User: The target is a WbuC family cupin fold metalloprotein from Flavobacteriaceae.

Target sequence: MKNSKKLIEEYSHSGKGYNPYLIGPKWQVAQLNFMPELAPDAIKKIDVHHNTDETFLLMAGQAVLIAAKINNKELSFEVINLAPKKLYNIPKGCWHNIALSTDAEVLITEDANTHLGDYEFYYLNQEEQTELGLLIQSVWRK

Starting binder: MIRVEEAETADELFDALARELPAAAVLAEKWRRTPSPERERKALELLRRFLEEGRTVGVLAYALAQQVLGMEIPI

Predicted structure:
């Protein structure tokens, strides 16, 4: 039971990594801040959600959104450097990740409870990591 | 049956959580494989904070998955 009767709830996240503000019965909203696994030269895996889209909105710093496609065991990447105030959507079934500057803050929305079962990981081999790192660097703003 | 807010042990907590949020059944199974007094103290501390802050069972499940069970969290 809540100890507060306030009608308006407030949430913030100043730490590192992913922090869900709200996980309701249908949807969740979180803030993603920098963590070492998401540094532009450190991306080692991608993930996919089969039952939900996932949206990304840049709030601070810099972020490069990564989408991937696997065709005949070949992995190809598409990246975009997020513009402020623009909402980006990763459709269900699309492999993705995100590279972050150390001051990045990204708002994320998706269906509730994806972390409890609606995901798969794909771990990049060395050639894939090198290709992705170069691609991220090519769009990175200095 | 014990509700999440009534749990006094980690076993009770994870079982109650699975009843209130069926998607969290995976957490109860992972807990049973790796119980420990330290992880139980952390789990019950998270429950206390969850109740004090008035957060949803979804947020509690997330915190337990990450901080007690060490699950790798997707983006």
């Amino acid at each position: 039971m809540k100890n507060s009767k306030k009608l308006i709830e407030e949430y913030s996240h100043s730490g590192k990594g992913y922090n869900p503000y709200l996980i309701g019965p249908k949807w969740q909203v979180a803030q993603l801040n920098f963590m070492p696994e998401l540094a532009p030269d450190a991306i080692k895996k991608i993930d996919v959600h089969h039952n939900t889209d996932e949206t990304f909105l840049l709030m601070a710093g810099q972020a490069v959104l990564i989408a991937a496609k696997i065709n005949n065991k070949e992995l190809s990447f598409e990246v975009i450097n997020l513009a402020p105030k623009k909402l980006y959507n990763i459709p269900k079934g699309c492999w993705h990740n995100i590279a972050l500057s150390t001051d990045a803050e990204v708002l994320i929305t998706e269906d509730a409870n994806t972390h409890l079962g609606d995901y798969e990981f794909y771990y990049l081999n060395q050639e894939e990591q090198t290709e992705l790192g170069l691609l991220i660097q090519s769009v990175w703003r200095k | 049956m014990i509700r999440v807010e009534e749990a006094e042990t980690a076993d009770e907590l994870f079982d109650a959580l699975a009843r209130e949020l069926p998607a969290a059944a995976v957490l109860a199974e992972k807990w049973r494989r790796t119980p420990s007094p330290e992880r139980e103290r952390k789990a019950l501390e998270l429950l206390r904070r969850f109740l004090e802050e008035g957060r949803t069972v979804g947020v509690l499940a997330y915190a337990l998955a990450q901080q007690v069970l060490g699950m790798e969290i997707p983006i």

Model: Every structure here, and every gain, loss or tie, is a computed estimate rather than a measurement.

User: Binder loop residue R55 touches target Y11 and hydrogen-bonds to the P20 and Y21 backbone, while its neighbour T56 bonds to the target's I23 backbone. Would R55Y with T56V give me a better binder?

Model: No, a worse one is predicted, so the starting design remains the reference. Y55 finds no stable contact and V56 only grazes I23. The lost backbone hydrogen bonds probably matter, though either replacement could be responsible.

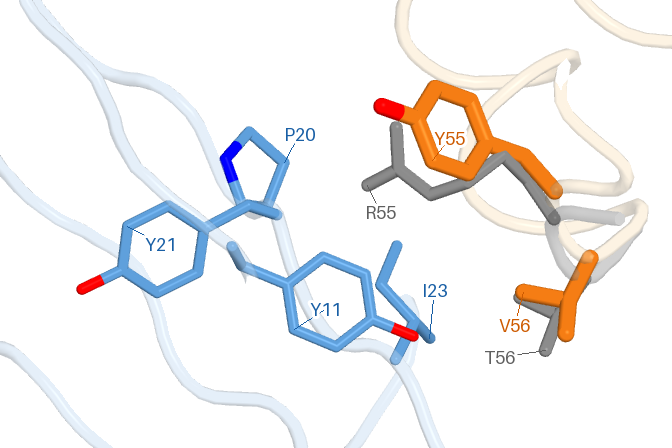
R55Y and T56V near target Y11, P20, Y21 and I23, with old side chains gray, new ones orange and target residues blue. Each close-up shows one of several predicted models, with close polar atoms joined by dashes; the text follows the consensus of the predictions, so the two can differ.

User: Where does T56D alone, at the position bonded to target I23, stand relative to the reference?

Model: Ahead in the predictions, and it becomes the reference. D56 keeps the backbone bond, packs against I23 and forms a salt bridge with target K2. The carboxylate seems to suit both the backbone and the nearby positive charge.

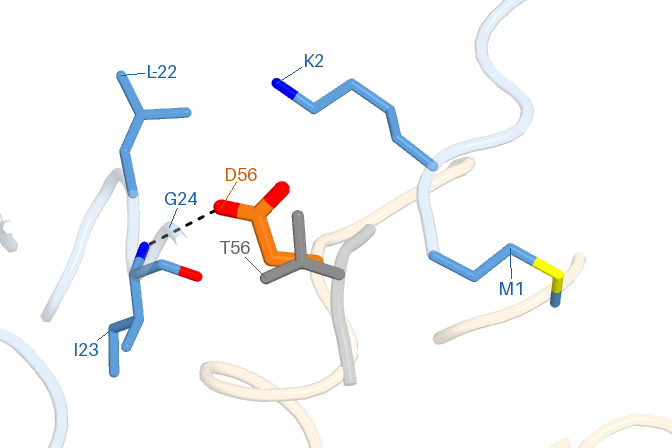
T56D with target K2, L22 and I23.

User: Binder L51, in helix 3, has no lasting target contact, while R55 holds target Y11, P20 and Y21. Does the L51G and R55K variant bind more tightly?

Model: No, less tightly, by prediction. Both new residues merely brush target M1, and D56 loses its salt bridge. Lysine probably cannot reproduce arginine's spread of hydrogen bonds, but glycine may also destabilize the helix.

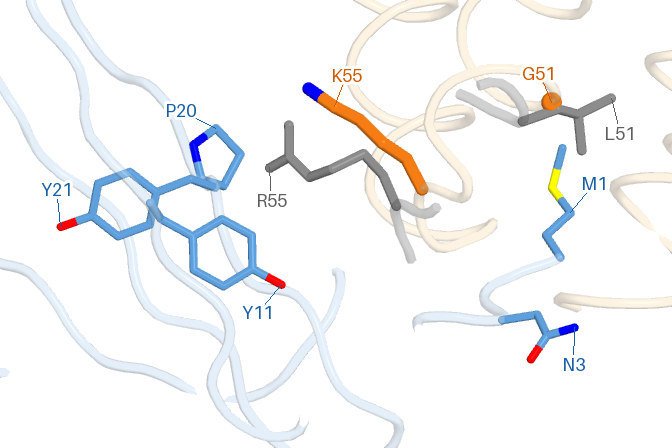
L51G and R55K near target M1, Y11, P20 and Y21.

User: Binder V57, in helix 4, grazes target M1. Does V57I strengthen the hold?

Model: No, predicted binding stays roughly where it was, so V57 stays. I57 has no consistent contact, suggesting the extra carbon has nothing to fill.

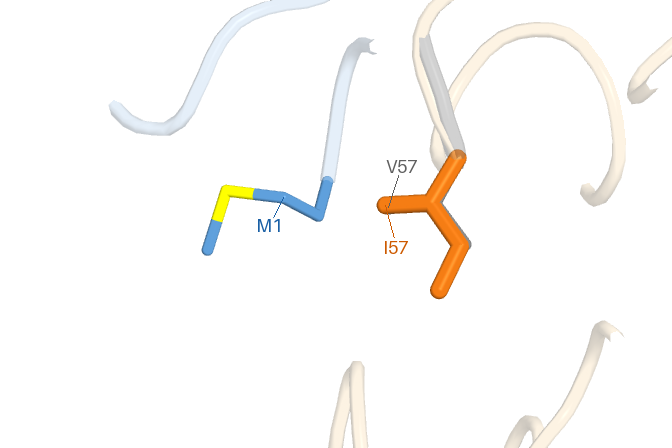
V57I near target M1.

User: Binder G58, in helix 4, lightly touches target I23 and N113. P74, in the tail, packs against target D47, H49, H115, Y119 and F121. Would you expect G58E with P74D to loosen the hold?

Model: Yes, it is predicted to loosen greatly. E58 packs against I23, and D74 bonds to target T114 but leaves D47. An acid may be unwelcome among aromatic rings and near another acid, or position 58 may lack room.

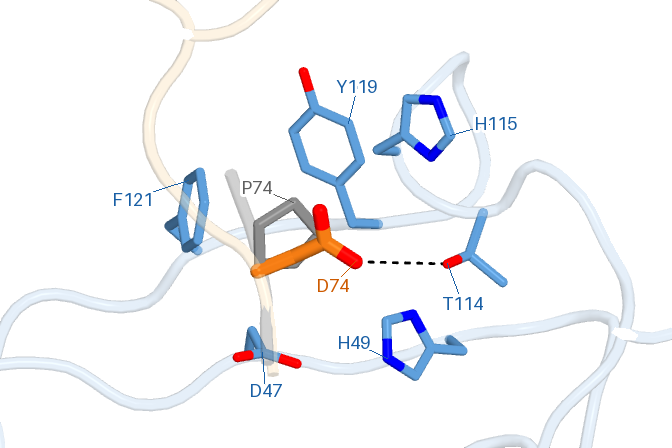
P74D with target D47, H49, T114, H115, Y119 and F121.

User: Binder loop residue G54 skims target K2, N3 and S4. Is the interaction likely to be reinforced by G54S?

Model: No, likely undermined. S54 only skims K2, while R55 loses its bond to target P20 and D56 its salt bridge. Glycine may permit a backbone turn that positions both residues.

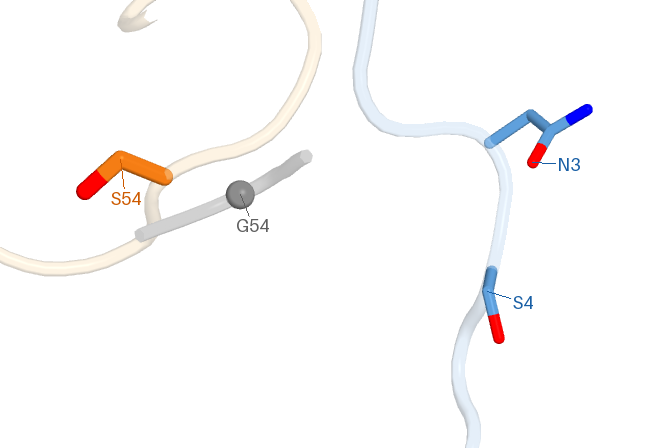
G54S near target N3 and S4.

User: Binder A61, in helix 4, makes no regular target contact. Would ordering A61S give me a better binder?

Model: Yes, a better binder is predicted, and it becomes the reference. S61 hydrogen-bonds to target H115, as does the backbone of binder Y62, and binder L21 gains contact with target L116. Some tail contacts drop away, but anchoring H115 apparently outweighs them.

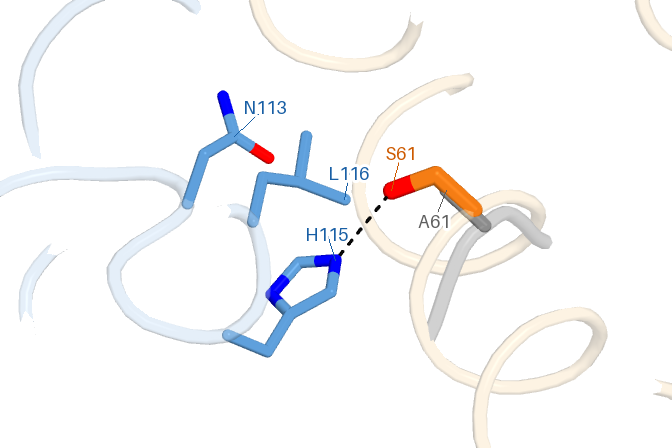
A61S with target N113, H115 and L116.

User: Binder F50, in helix 3, has no stable contact, and tail residue I73 rests against target H115. Where does F50A with I73M stand?

Model: Ahead of the reference in modelled binding, so both are carried forward. M73 still rests on H115 and A50 grazes target M1. Binder L51 and L60 now reach M1, and P74 regains H115. The surrounding residues may settle better, but neither replacement can be credited alone.

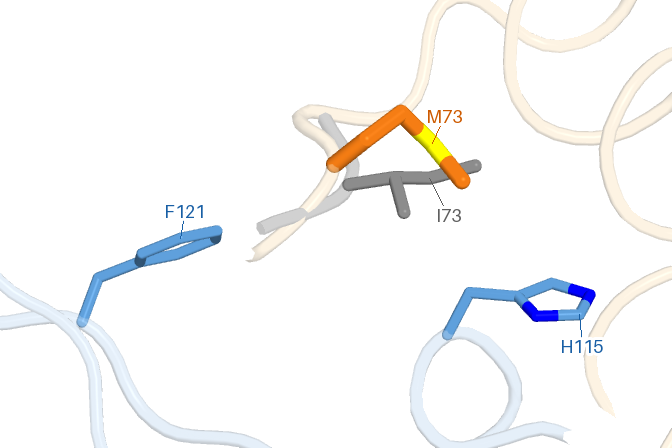
I73M with target H115 and F121.

User: Binder L27, in helix 2, packs against target L116. Y62 lies against target Y18, P20 and H115, with a backbone bond to H115. Does L27K with Y62R bind more tightly?

Model: No, far less tightly by prediction. The complex cannot be placed reliably, so there are no new contacts to interpret. Putting charges at two largely hydrophobic contacts is a plausible cause.

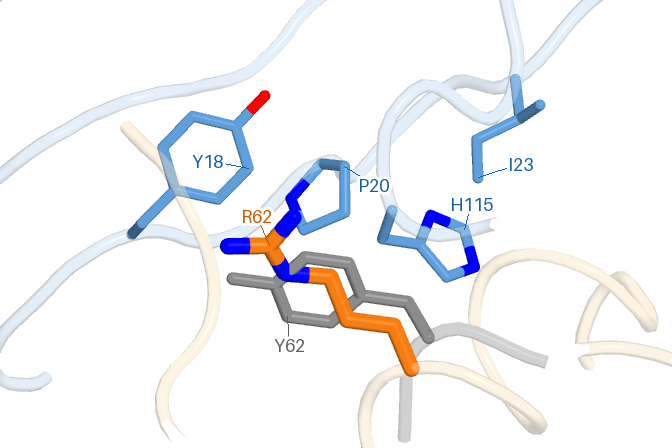
Y62R with target Y18, P20, I23 and H115.

User: Binder loop residue E5 just reaches target M1. Does E5D strengthen binding?

Model: No, computed binding is about the same, and E5 stays. The shorter D5 makes no lasting contact, so that light touch probably contributes little.

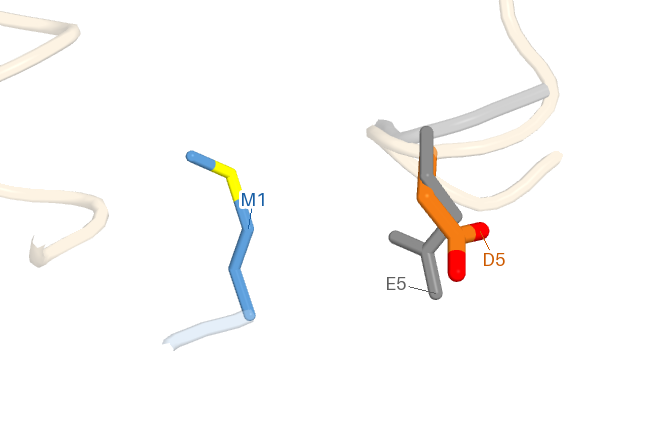
E5D near target M1.

User: Binder Y62 contacts target Y18, P20 and H115. Tail residue E72 packs against target K45, F121 and Y123, with a salt bridge to K45 and a hydrogen bond to Y123. Would you expect Y62V with E72K to loosen the hold?

Model: Yes, the predicted hold is much looser. V62 keeps the same neighbours but loses the backbone bond to H115, and K72 retains only F121. D56 also loses its salt bridge. Reversing the charge beside K45 probably hurts, and so may shrinking the tyrosine.

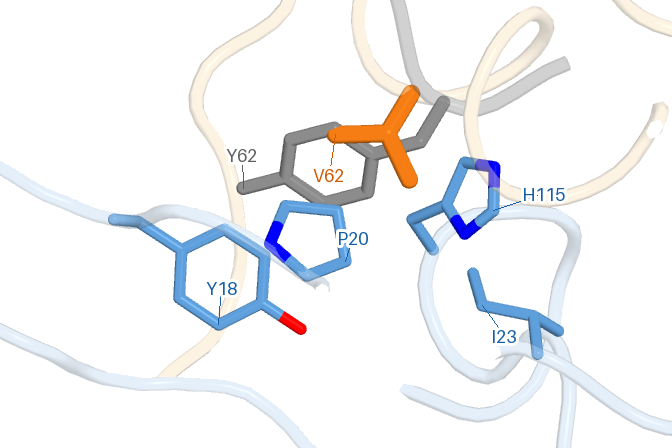
Y62V with target Y18, P20, I23 and H115.

User: Binder V59, in helix 4, sits against target L22 and I23. Is V59P likely to reinforce the interaction?

Model: No, it likely undermines it. P59 keeps only I23, and R55 loses its contacts with target Y11, P20 and Y21. Valine's shape may be what seats the preceding loop.

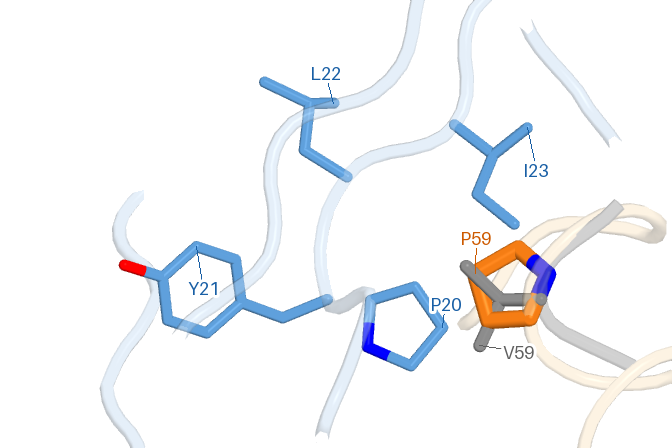
V59P with target P20, Y21, L22 and I23.

User: Binder G58 grazes target I23, N113 and H115, while P74 packs against target H49, H115, Y119 and F121. Would G58N with P74Y give me a better binder?

Model: No, a worse one is predicted. N58 hydrogen-bonds to N113, and Y74 to target T114 and the H115 backbone, but binder L21 loses target N113 and L116. The larger side chains may displace existing packing, so new hydrogen bonds need not bring a gain.

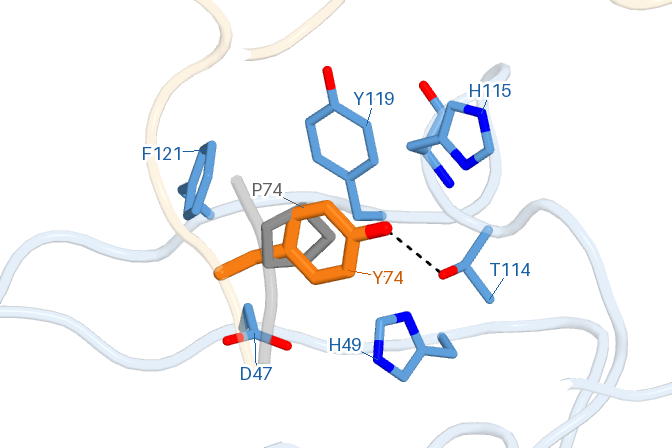
P74Y with target D47, H49, T114, H115, Y119 and F121.

User: Binder A50 makes glancing contact with target M1. Where does A50I stand?

Model: Level with the reference in the predictions, so A50 remains. I50 packs against M1, but covering this probably mobile chain end seems to add little.

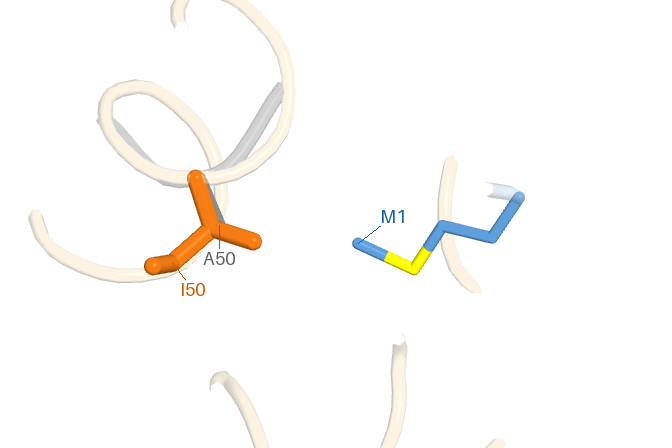
A50I near target M1.

User: Binder E20, in helix 1, also brushes target M1. Does the E20K variant bind more tightly?

Model: No, it is modelled as binding about as tightly, and E20 is kept. K20 has no stable contact, which probably explains why reversing the charge is tolerated.

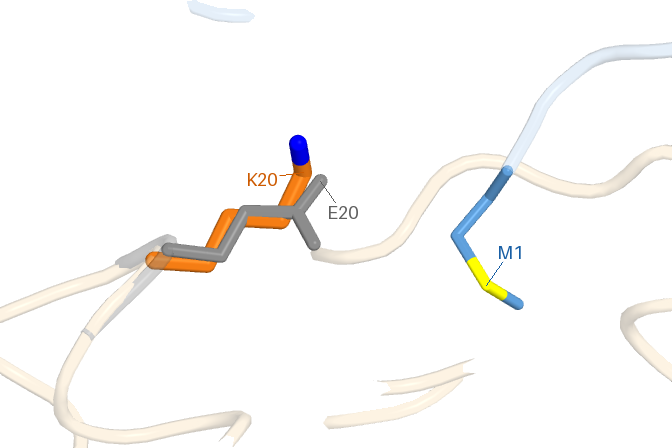
E20K near target M1.

User: Binder A10, in helix 1, has no regular contact with the target. Does A10G strengthen the hold?

Model: No, predicted binding is roughly unchanged, and A10 stays. G10 makes no contact either, as expected away from the interface.

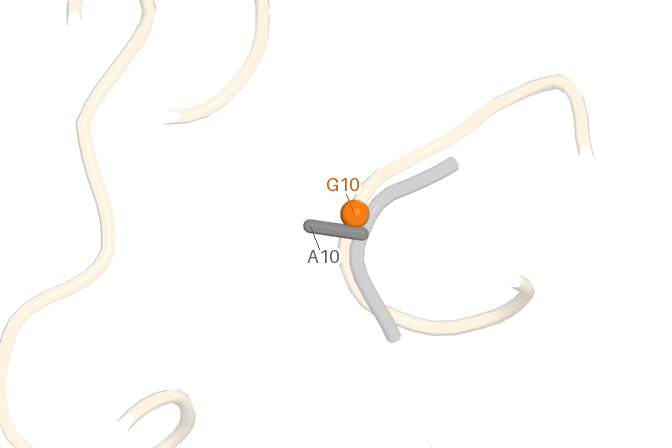
A10G, with no target residue close enough to draw.

User: Binder S61 hydrogen-bonds to target H115. Would you expect S61A to loosen the hold?

Model: Yes, it loosens in the prediction. The bond disappears, along with Y62's backbone bond to H115 and L21's contact with target L116. This mirrors A61S and supports the inference that the hydroxyl organizes this patch.

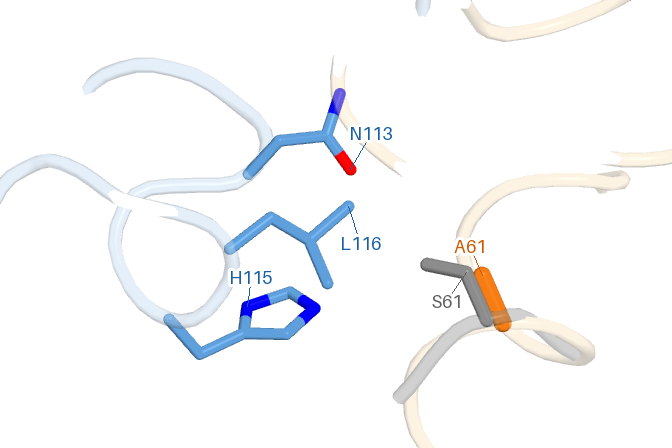
S61A with target N113, H115 and L116.

User: Binder G58 skims target I23, N113 and H115, and V59 packs against target L22 and I23. Is G58T with V59M likely to reinforce the interaction?

Model: No, it is likely to undermine it severely. T58 packs against I23, and M59 shifts from L22 to target Y21. As with V59P, R55 loses its contacts, so crowding here may dislodge the loop, though the two replacements cannot be separated.

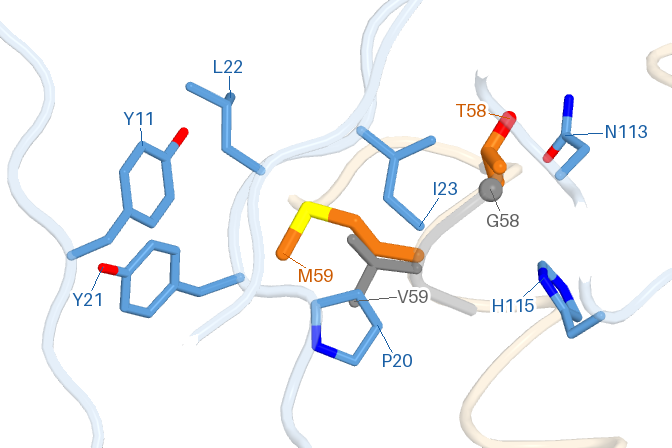
G58T and V59M with target Y11, P20, Y21, L22, I23 and N113.

User: Which design comes out best overall?

Model: The one carrying F50A, T56D, A61S and I73M. It is predicted to bind far better than the start, with a confidently modelled interface.

Final binder: MIRVEEAETADELFDALARELPAAAVLAEKWRRTPSPERERKALELLRRALEEGRDVGVLSYALAQQVLGMEMPI

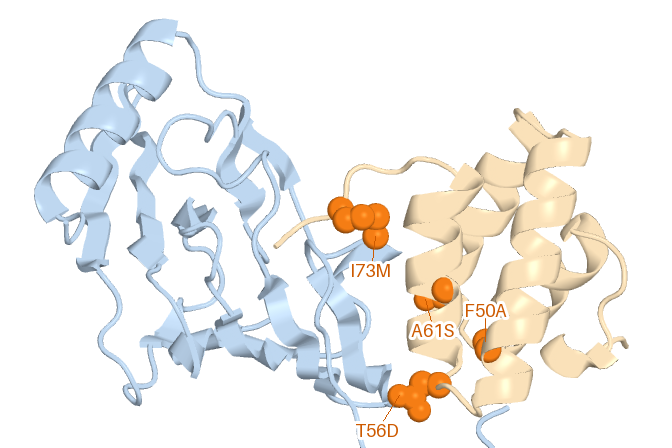
The final complex, with the target pale blue, the binder pale orange and side chains that differ from the start as orange spheres.

User: What does this target want from a binder?

Model: Along the target's P20 to I23 stretch, the predictions favor backbone hydrogen bonds from binder R55 and D56, with D56 also pairing with target K2. Flexible G54 and compact, hydrophobic V59 appear to support that arrangement.

Around target H115 and L116, they favor a small hydroxyl at binder position 61, aromatic Y62, and hydrophobic L21, A23, V26 and L27. In the binder's tail, the favored design has acidic E72 facing target K45 and Y123, M73 against H115, and P74 among the target's aromatic rings. The I75 backbone bonds to target D47, H49 and H96.

The predictions disfavor serine at 54, proline at 59 and alanine at 61. Variants that replace R55 or P74, enlarge G58, shrink Y62 or put positive charge at 27, 62 or 72 also fall behind, though that evidence comes from paired replacements. Single replacements at 5, 10, 20, 50 and 57, which lie near target M1 or off the interface, make little predicted difference.